The target is a DUF4160 domain-containing protein from Bacteroidota, or possibly one domain of it, with this sequence: MPKLYEYFGLIFLFYSDDHDPMHLHVRHGDREGIVMLIIVEGNLVELRWRAKRGAAMLNEKEQREAEAFVRAMKSDIVAKWTAFYVEHKRIKPERITRRIK

The binder is a 119-residue nanobody that starts as: EVQLVESGGGLVQPGGSLRLSCAASGRTSSIEAMGWFRQAPGQEREFVALIDIRDDYTDYSDSAKGRFTISRDNAKNTVYLQMNSLKPEDTGVYFCAADVRGLPGFNYWGQGTQVTVSS

Backbone model:
């Protein structure tokens, strides 16, 4: 499962058997959630959380931080999704050291 | 390559119910999710509900949750939106949309069907 980003303790991943709607697995310690990106004609219109079976959900602060990150990185996330699932390329993890508001 | 046709819109009174249908045709095997979106005049198109075709997972906007139910008939490639306890703020054009493999997002759309909730 390729890691996409590390961001202040949050780890963003794809799973190898994932499918649309486009989504990320987001981990912090033992907690994990799935955030779905609802995209309409290239525009992100909504983020929706889905529980990961067998894991405790991220807390509210972690969800808010993850959402801010995803909104800021939407174009890169789409590029990585396409590279991984459509083009079958490996994804190099990125460590993000600057806070995104 | 995928065509979507909505039906079932109309005029209803507050508190009423309406059932929308969306028939999919064409390369329907490539559809991985279907959804309903709505747009009121002067507003941006907003998410209402989705169903993941692979595992039947459903999700709803906060305004739809508890009042609307998305469902599908696998044999007919048809998705439904049952809308109960309708309010004037539910008024708008309702669009069916499909998310297909290969291009992220909802990129295939029906023509829209008008829902008007008014006394």
């Amino acid at each position: 499962m390729p890691k996409l980003y590390e961001y202040f303790g949050l780890i963003f991943l794809f799973y190898s058997d994932d499918h649309d709607p486009m989504h990320l697995h987001v981990r912090h310690g033992d907690r994990e959630g799935i955030v779905m990106l609802i995209i309409v004609e290239g525009n992100l219109v909504e983020l929706r959380w889905r529980a990961k079976r067998g894991a405790a959900m991220l807390n509210e602060k972690e969800q808010r931080e993850a959402e801010a990150f995803v909104r800021a990185m939407k174009s890169d996330i789409v590029a990585k999704w396409t590279a991984f699932y459509v083009e079958h390329k490996r994804i190099k993890p990125e460590r993000i050291t600057r806070r995104i508001k | 390559e995928v065509q979507l046709v909505e039906s079932g819109g109309g005029l209803v009174q507050p508190g009423g119910s309406l059932r929308l249908s969306c028939a999919a045709s064409g390369r329907t095997s490539s559809i991985e999710a279907m959804g309903w979106f709505r747009q009121a005049p002067g507003q941006e198109r907003e998410f209402v509900a989705l169903i993941d075709i692979r595992d039947d997972y459903t999700d709803y906007s906060d305004s739809a949750k508890g009042r609307f139910t998305i469902s599908r008939d696998n044999a007919k490639n048809t998705v439904y939106l049952q809308m109960n306890s309708l309010k004037p703020e539910d008024t708008g054009v309702y669009f069916c949309a499909a998310d297909v493999r290969g291009l992220p997002g909802f990129n295939y759309w029906g023509q829209g069907t008008q829902v008007t909730v008014s006394s």

The site takes in a target loop from Asp18 to His23, strands bearing Met36, Ile38, Val40, Arg48 and Arg50, and a helical patch around Val78 and Trp81. Numbering runs sequentially along each chain rather than by an antibody scheme. Every structure and outcome here is a computed prediction, and none comes from an experiment.

The first trial changes the binder's aspartate 52 to glutamate in CDR2, where the aspartate lies against the target's His19 and hydrogen-bonds to it. The modelled interface improves. Glu52 packs on the target's Pro21 and forms a salt bridge with its Arg50, probably because the extra methylene brings the carboxylate within reach. The binder's Arg45 also pairs with the target's Glu41. This variant becomes the working design.

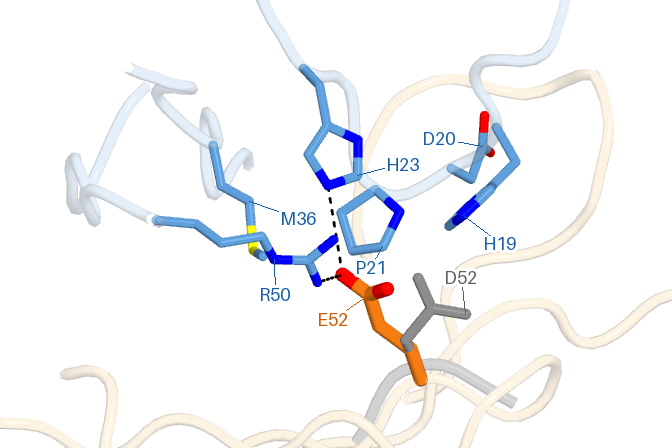
Aspartate 52 to glutamate near the target's His19, Pro21 and Arg50, with the old side chain gray, the new one orange and target residues blue. Each close-up shows one of several predicted models, with close polar atoms joined by dashes; the discussion ignores those that don't recur across predictions.

Trial 2 changes arginine 101 to leucine in CDR3, where the arginine only grazes the target's Asp20. Predicted affinity decreases sharply. Leu101 finds no stable partner, the nanobody shifts, and its Phe47 loses the target's Ile38 and Glu46. A polar side chain may suit this acidic neighborhood better, though so faint a contact hardly explains the size of the loss.

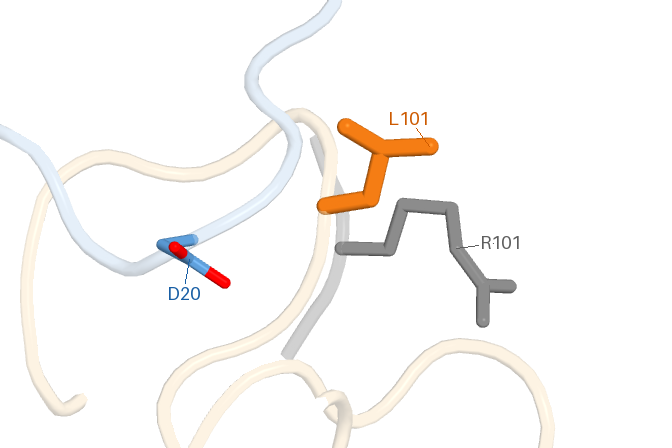
Arginine 101 to leucine beside the target's Asp20.

In trial 3 the change is aspartate 59 to methionine, at a CDR2 residue salt-bridged to the target's Arg48. The calculation disfavors it. Met59 packs on the target's Met36 and Arg48, but the salt bridge is gone, as is the hydrogen bond from the binder's Tyr60 backbone to Arg48. The added packing apparently cannot pay for these polar contacts.

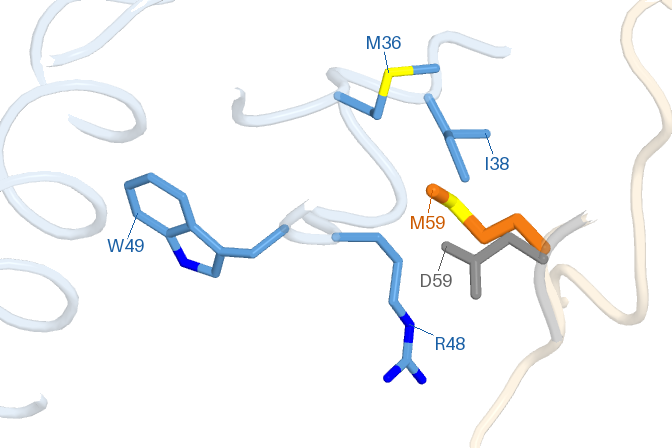
Aspartate 59 to methionine with the target's Met36, Ile38 and Arg48.

Trial 4 combines alanine 33 to glycine in CDR1 with valine 100 to proline in CDR3. The alanine rests on the target's Pro21, and the valine brushes Asp20. Predicted affinity is essentially unchanged. Gly33 now only skims Pro21, while Pro100 stays at the fringe of Asp20, so neither original side chain seems to bear much load. The working design keeps both original residues.

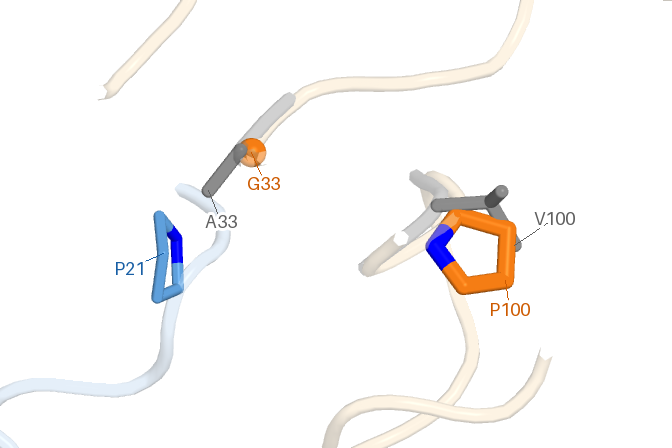
Alanine 33 to glycine and valine 100 to proline, with the target's Pro21.

Trial 5 returns to the binder's salt bridge with the target's Arg48, changing aspartate 59 to isoleucine. The modelled interface deteriorates. Like methionine, isoleucine packs on Met36 and Arg48, and in both cases the binder's Phe47 loses Arg48 and its Leu50 loses Met36. That differently shaped hydrophobic residues fare alike points to the missing charge as the cause.

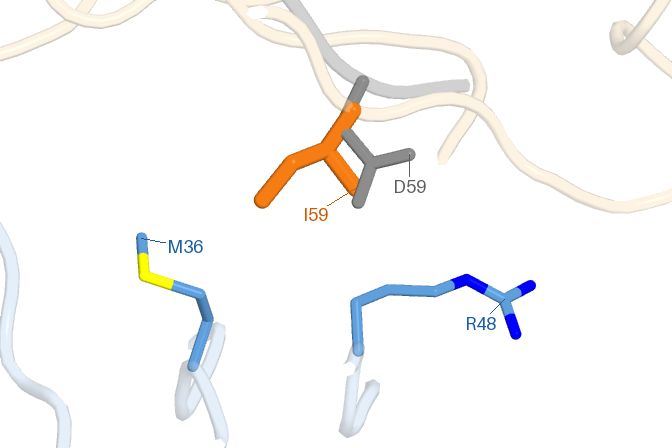
Aspartate 59 to isoleucine between the target's Met36 and Arg48.

Trial 6 changes asparagine 107 to histidine, at a CDR3 position in glancing contact with the target's Glu41. The calculation is indifferent. His107 makes no lasting contact, as one might expect at the rim of an interface, and is not kept.

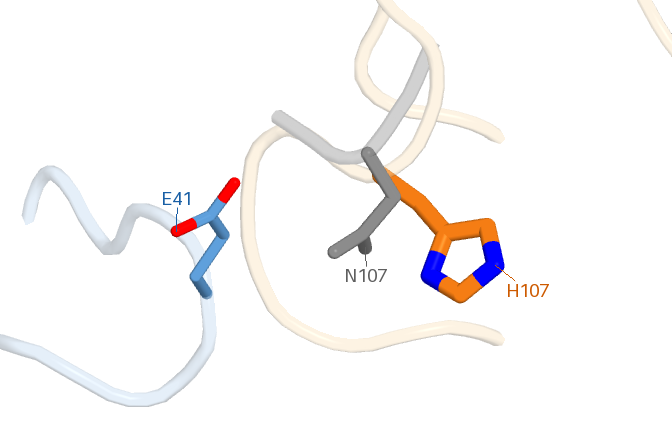
Asparagine 107 to histidine near the target's Glu41.

Trial 7 pairs glutamate 52 to glycine with aspartate 99 to isoleucine. The glutamate contacts the target's Pro21 and Arg50, while the aspartate, in CDR3, sits against the like-charged Asp20. Predicted affinity decreases. Ile99 packs on Pro21, but Gly52 holds nothing, and the binder's Arg45 and Asp62 also lose their salt bridges. Given the first trial, removing the glutamate is the likelier cause, although the changes are not separated here.

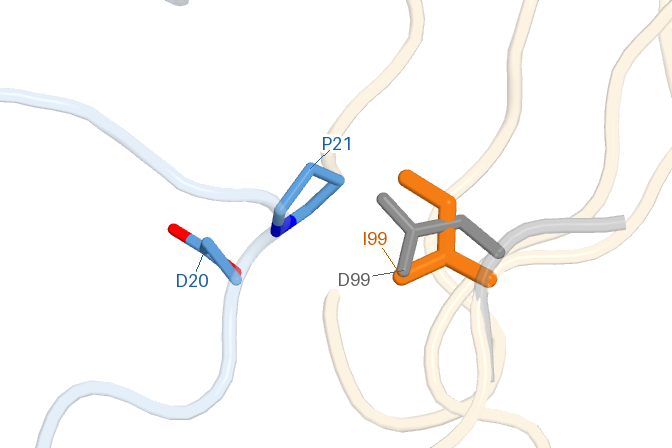
Aspartate 99 to isoleucine with the target's Asp20 and Pro21.

Trial 8 makes the changes aspartate 99 to tyrosine and proline 104 to methionine. The aspartate faces the target's Asp20, and the CDR3 proline lies on Met22, Val78 and Trp81. The modelled interface is neither better nor worse. Tyr99 packs on Asp20 and Pro21 and hydrogen-bonds to Asp20 and the Met22 backbone, while Met104 keeps the proline's partners and adds Thr82. The cost of ordering larger side chains may offset these gains, and neither is retained.

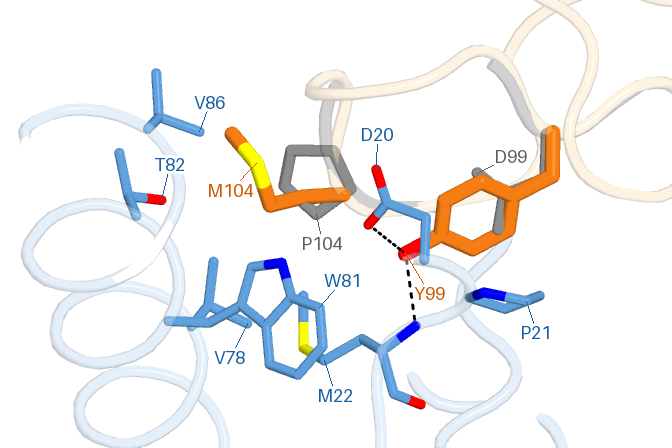
Aspartate 99 to tyrosine and proline 104 to methionine, with the target's Asp20, Pro21, Met22, Val78 and Trp81.

Trial 9 changes arginine 101 to histidine, revisiting the binder's light touch on the target's Asp20. Predicted affinity holds about level. His101 brushes Asp20 and Tyr85, and the binder's Glu32 regains a hydrogen bond to the Asp20 backbone, at the price of bringing like charges together. Set beside leucine, this suggests that polarity matters more here than a full positive charge. Arginine stays.

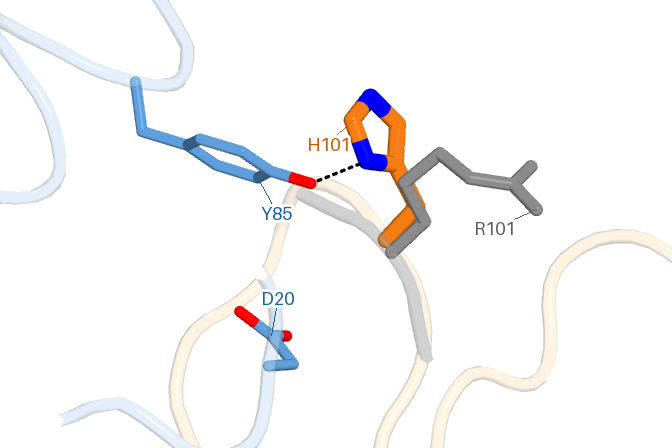
Arginine 101 to histidine with the target's Asp20 and Tyr85.

Trial 10 changes phenylalanine 106 to tryptophan. This CDR3 phenylalanine packs on the target's Ile38, and its backbone hydrogen-bonds to that of Ile39. The variant is strongly disfavored by the calculation. No reliable binding pose emerges, so there are no new contacts to inspect. Plausibly the indole is too bulky for a spot where the two backbones must approach closely.

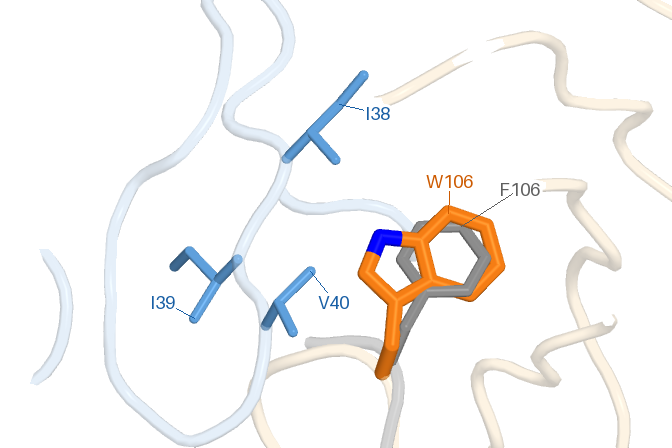
Phenylalanine 106 to tryptophan, overlaid on the earlier pose, with the target's Ile38, Ile39 and Val40.

Trial 11 alters CDR2 with arginine 54 to leucine and tyrosine 57 to proline. The arginine lies against the target's His19, and the tyrosine against its Arg50. Predicted affinity decreases steeply, and the nanobody can no longer be placed with confidence. Proline could distort the loop, and leucine removes a positive charge near an acidic stretch of the target, so either or both may be responsible.

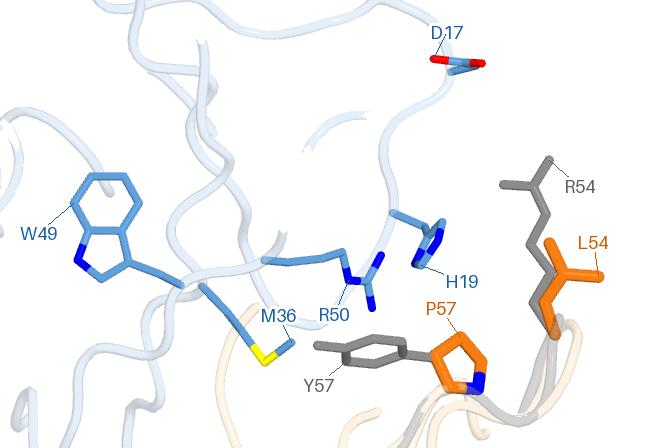
Arginine 54 to leucine and tyrosine 57 to proline, overlaid on the earlier pose, with the target's His19 and Arg50.

In trial 12, aspartate 59 to lysine comes with aspartate 99 to leucine. The former aspartate pairs with the target's Arg48, and the latter abuts Asp20. The modelled interface deteriorates badly, leaving no trustworthy pose. Lysine would turn the attraction to Arg48 into repulsion, which fits the earlier losses at position 59, but a contribution from the leucine cannot be excluded.

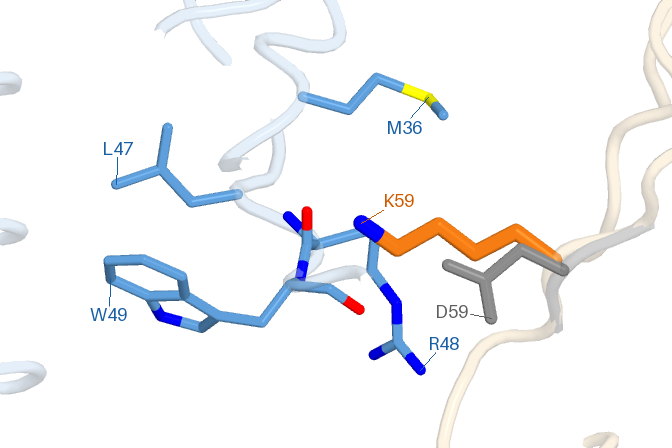
Aspartate 59 to lysine, overlaid on the earlier pose, with the target's Met36 and Arg48.

Trial 13 joins alanine 33 to glutamate with aspartate 99 to lysine, at binder residues touching the target's Pro21 and Asp20 respectively. The calculation has no clear preference. Both new side chains pack on Pro21, and Lys99 forms no salt bridge with Asp20. Unless the changes cancel, the like-charge contact at position 99 seems to cost little. The working design stands.

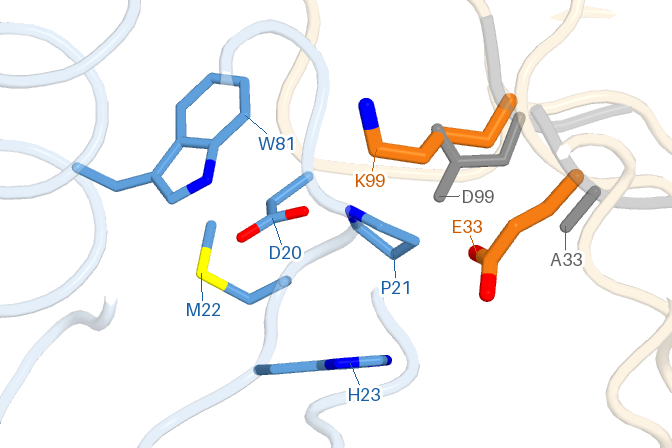
Alanine 33 to glutamate and aspartate 99 to lysine, with the target's Asp20, Pro21 and Met22.

Trial 14 combines arginine 54 to asparagine with phenylalanine 106 to leucine, whose original side chains rest on the target's His19 and Ile38 respectively. There is a large decrease in predicted affinity. Asn54 scarcely reaches His19, and Leu106 keeps the backbone bond to Ile39 but no longer packs on Ile38. The binder's Arg45 and Asp62 lose their salt bridges too. Both replacements may be too short, and their effects cannot be told apart.

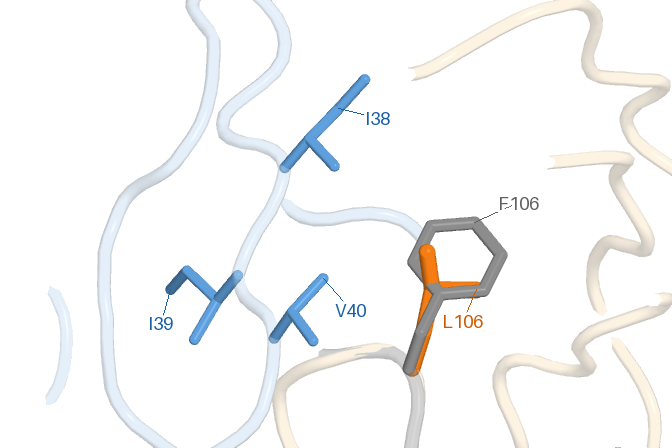
Phenylalanine 106 to leucine along the target's Ile38, Ile39 and Val40.

Trial 15 brings together glutamate 32 to leucine and proline 104 to valine. The CDR1 glutamate packs on the target's Asp20, and the proline on Met22, Val78 and Trp81. The pair is favored by the calculation. Leu32 spreads across His19, Asp20 and Pro21, while Val104 keeps the proline's partners. The binder's Arg54 now forms a salt bridge with Asp20, its Asp99 leaves that residue, and its Phe106 gains Met36. Clearing negative charge from around Asp20 while covering the loop is a reasonable explanation, though neither change is tested alone. Both enter the working design.

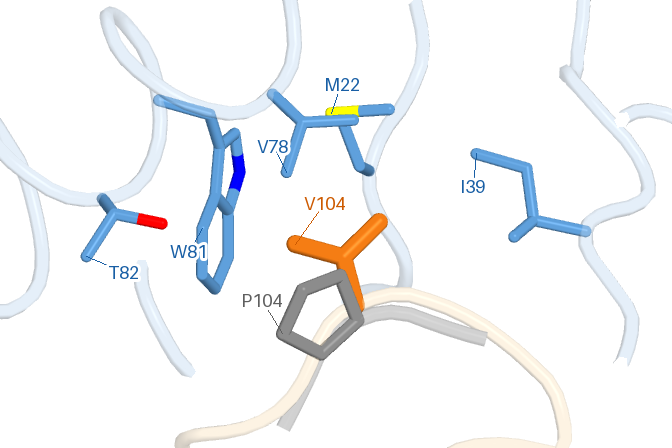
Proline 104 to valine against the target's Met22, Val78 and Trp81.

Trial 16 changes glutamate 52 to aspartate and aspartate 59 to glutamate. At this point Glu52 engages the target's Pro21, His23 and Arg50, and Asp59 pairs with Arg48. The modelled interface deteriorates markedly. Glu59 preserves its salt bridge, but Asp52 keeps only Pro21, losing the hydrogen bond to His23 and the bridge to Arg50. This echoes the first trial and suggests that reach matters at position 52, though Glu59 may add to the loss.

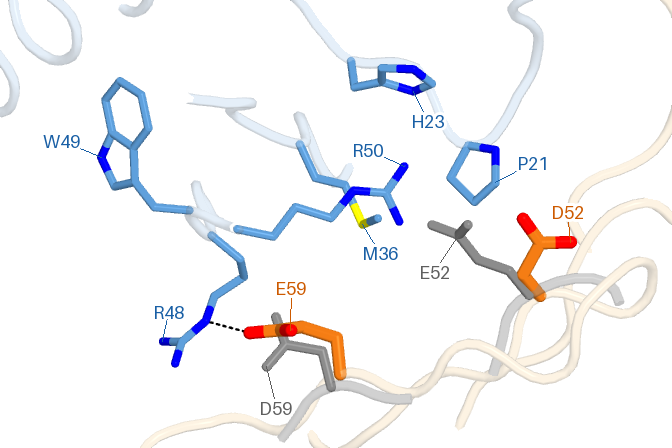
Glutamate 52 to aspartate and aspartate 59 to glutamate, with the target's His23, Arg48 and Arg50.

Trial 17 makes the neighboring changes glycine 105 to tyrosine and phenylalanine 106 to tyrosine. The glycine just brushes the target's Ile39, while the phenylalanine packs on Met36 and Ile38 and bonds to the Ile39 backbone. Predicted affinity decreases. Tyr105 gains packing on Ile39 and Val78, but Tyr106 loses Met36 and the pose moves, drawing the binder's Leu32 off His19 and Asp20. Added bulk at either position may lever the nanobody out of place.

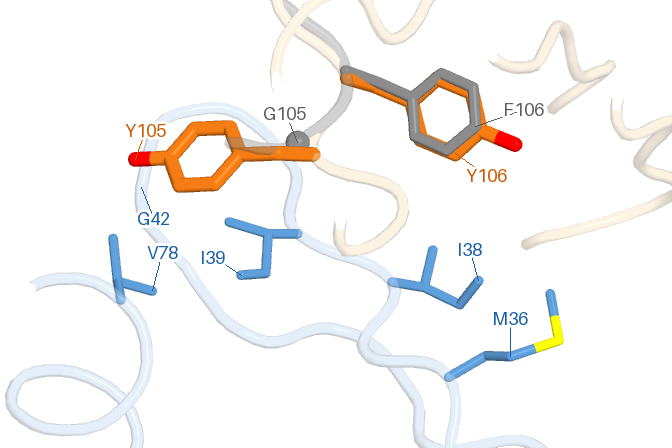
Glycine 105 to tyrosine and phenylalanine 106 to tyrosine, with the target's Met36, Ile38, Ile39 and Val78.

The best design overall is the one from trial 15, carrying glutamate 32 to leucine, aspartate 52 to glutamate and proline 104 to valine. Its modelled interface is confidently placed and much improved over the start. Its sequence is: EVQLVESGGGLVQPGGSLRLSCAASGRTSSILAMGWFRQAPGQEREFVALIEIRDDYTDYSDSAKGRFTISRDNAKNTVYLQMNSLKPEDTGVYFCAADVRGLVGFNYWGQGTQVTVSS

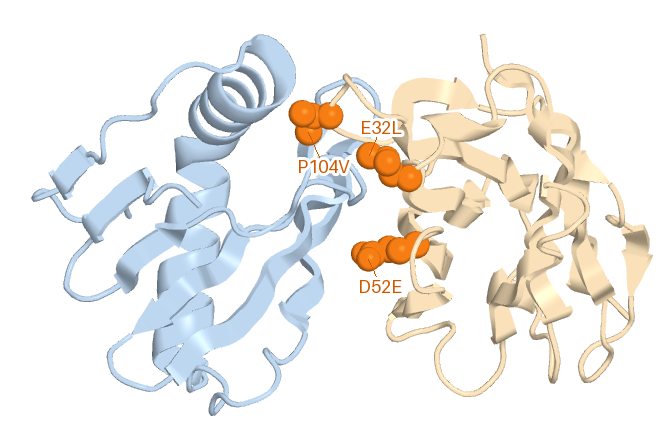
The final complex, with the target pale blue, the binder pale orange and the side chains that differ from the start as orange spheres.

Against this target, the predictions favor acidic binder residues facing the strand arginines: a glutamate at 52, long enough to reach Arg50 and His23, and aspartates at 59 and 62 for Arg48. At the target's His19 to Pro21 loop, the best design offers nonpolar cover from Leu32 and a positive charge from Arg54, and position 101 appears to need a polar side chain.

The hydrophobic strand surface is best met by the binder's Phe106, which lies on Met36 and Ile38 with its backbone bonded to Ile39, supported by the framework's Phe37, Phe47 and Trp109. A nonpolar residue at 104 covers the target's Met22, Val78 and Trp81, while binder positions 33, 99, 100 and 107 look more forgiving. The predictions argue against trading salt bridges for hydrophobic packing, shortening residue 52, placing leucine at 101, or replacing Phe106. Variants that replace Arg54 also fare poorly in the calculation, though always alongside another change.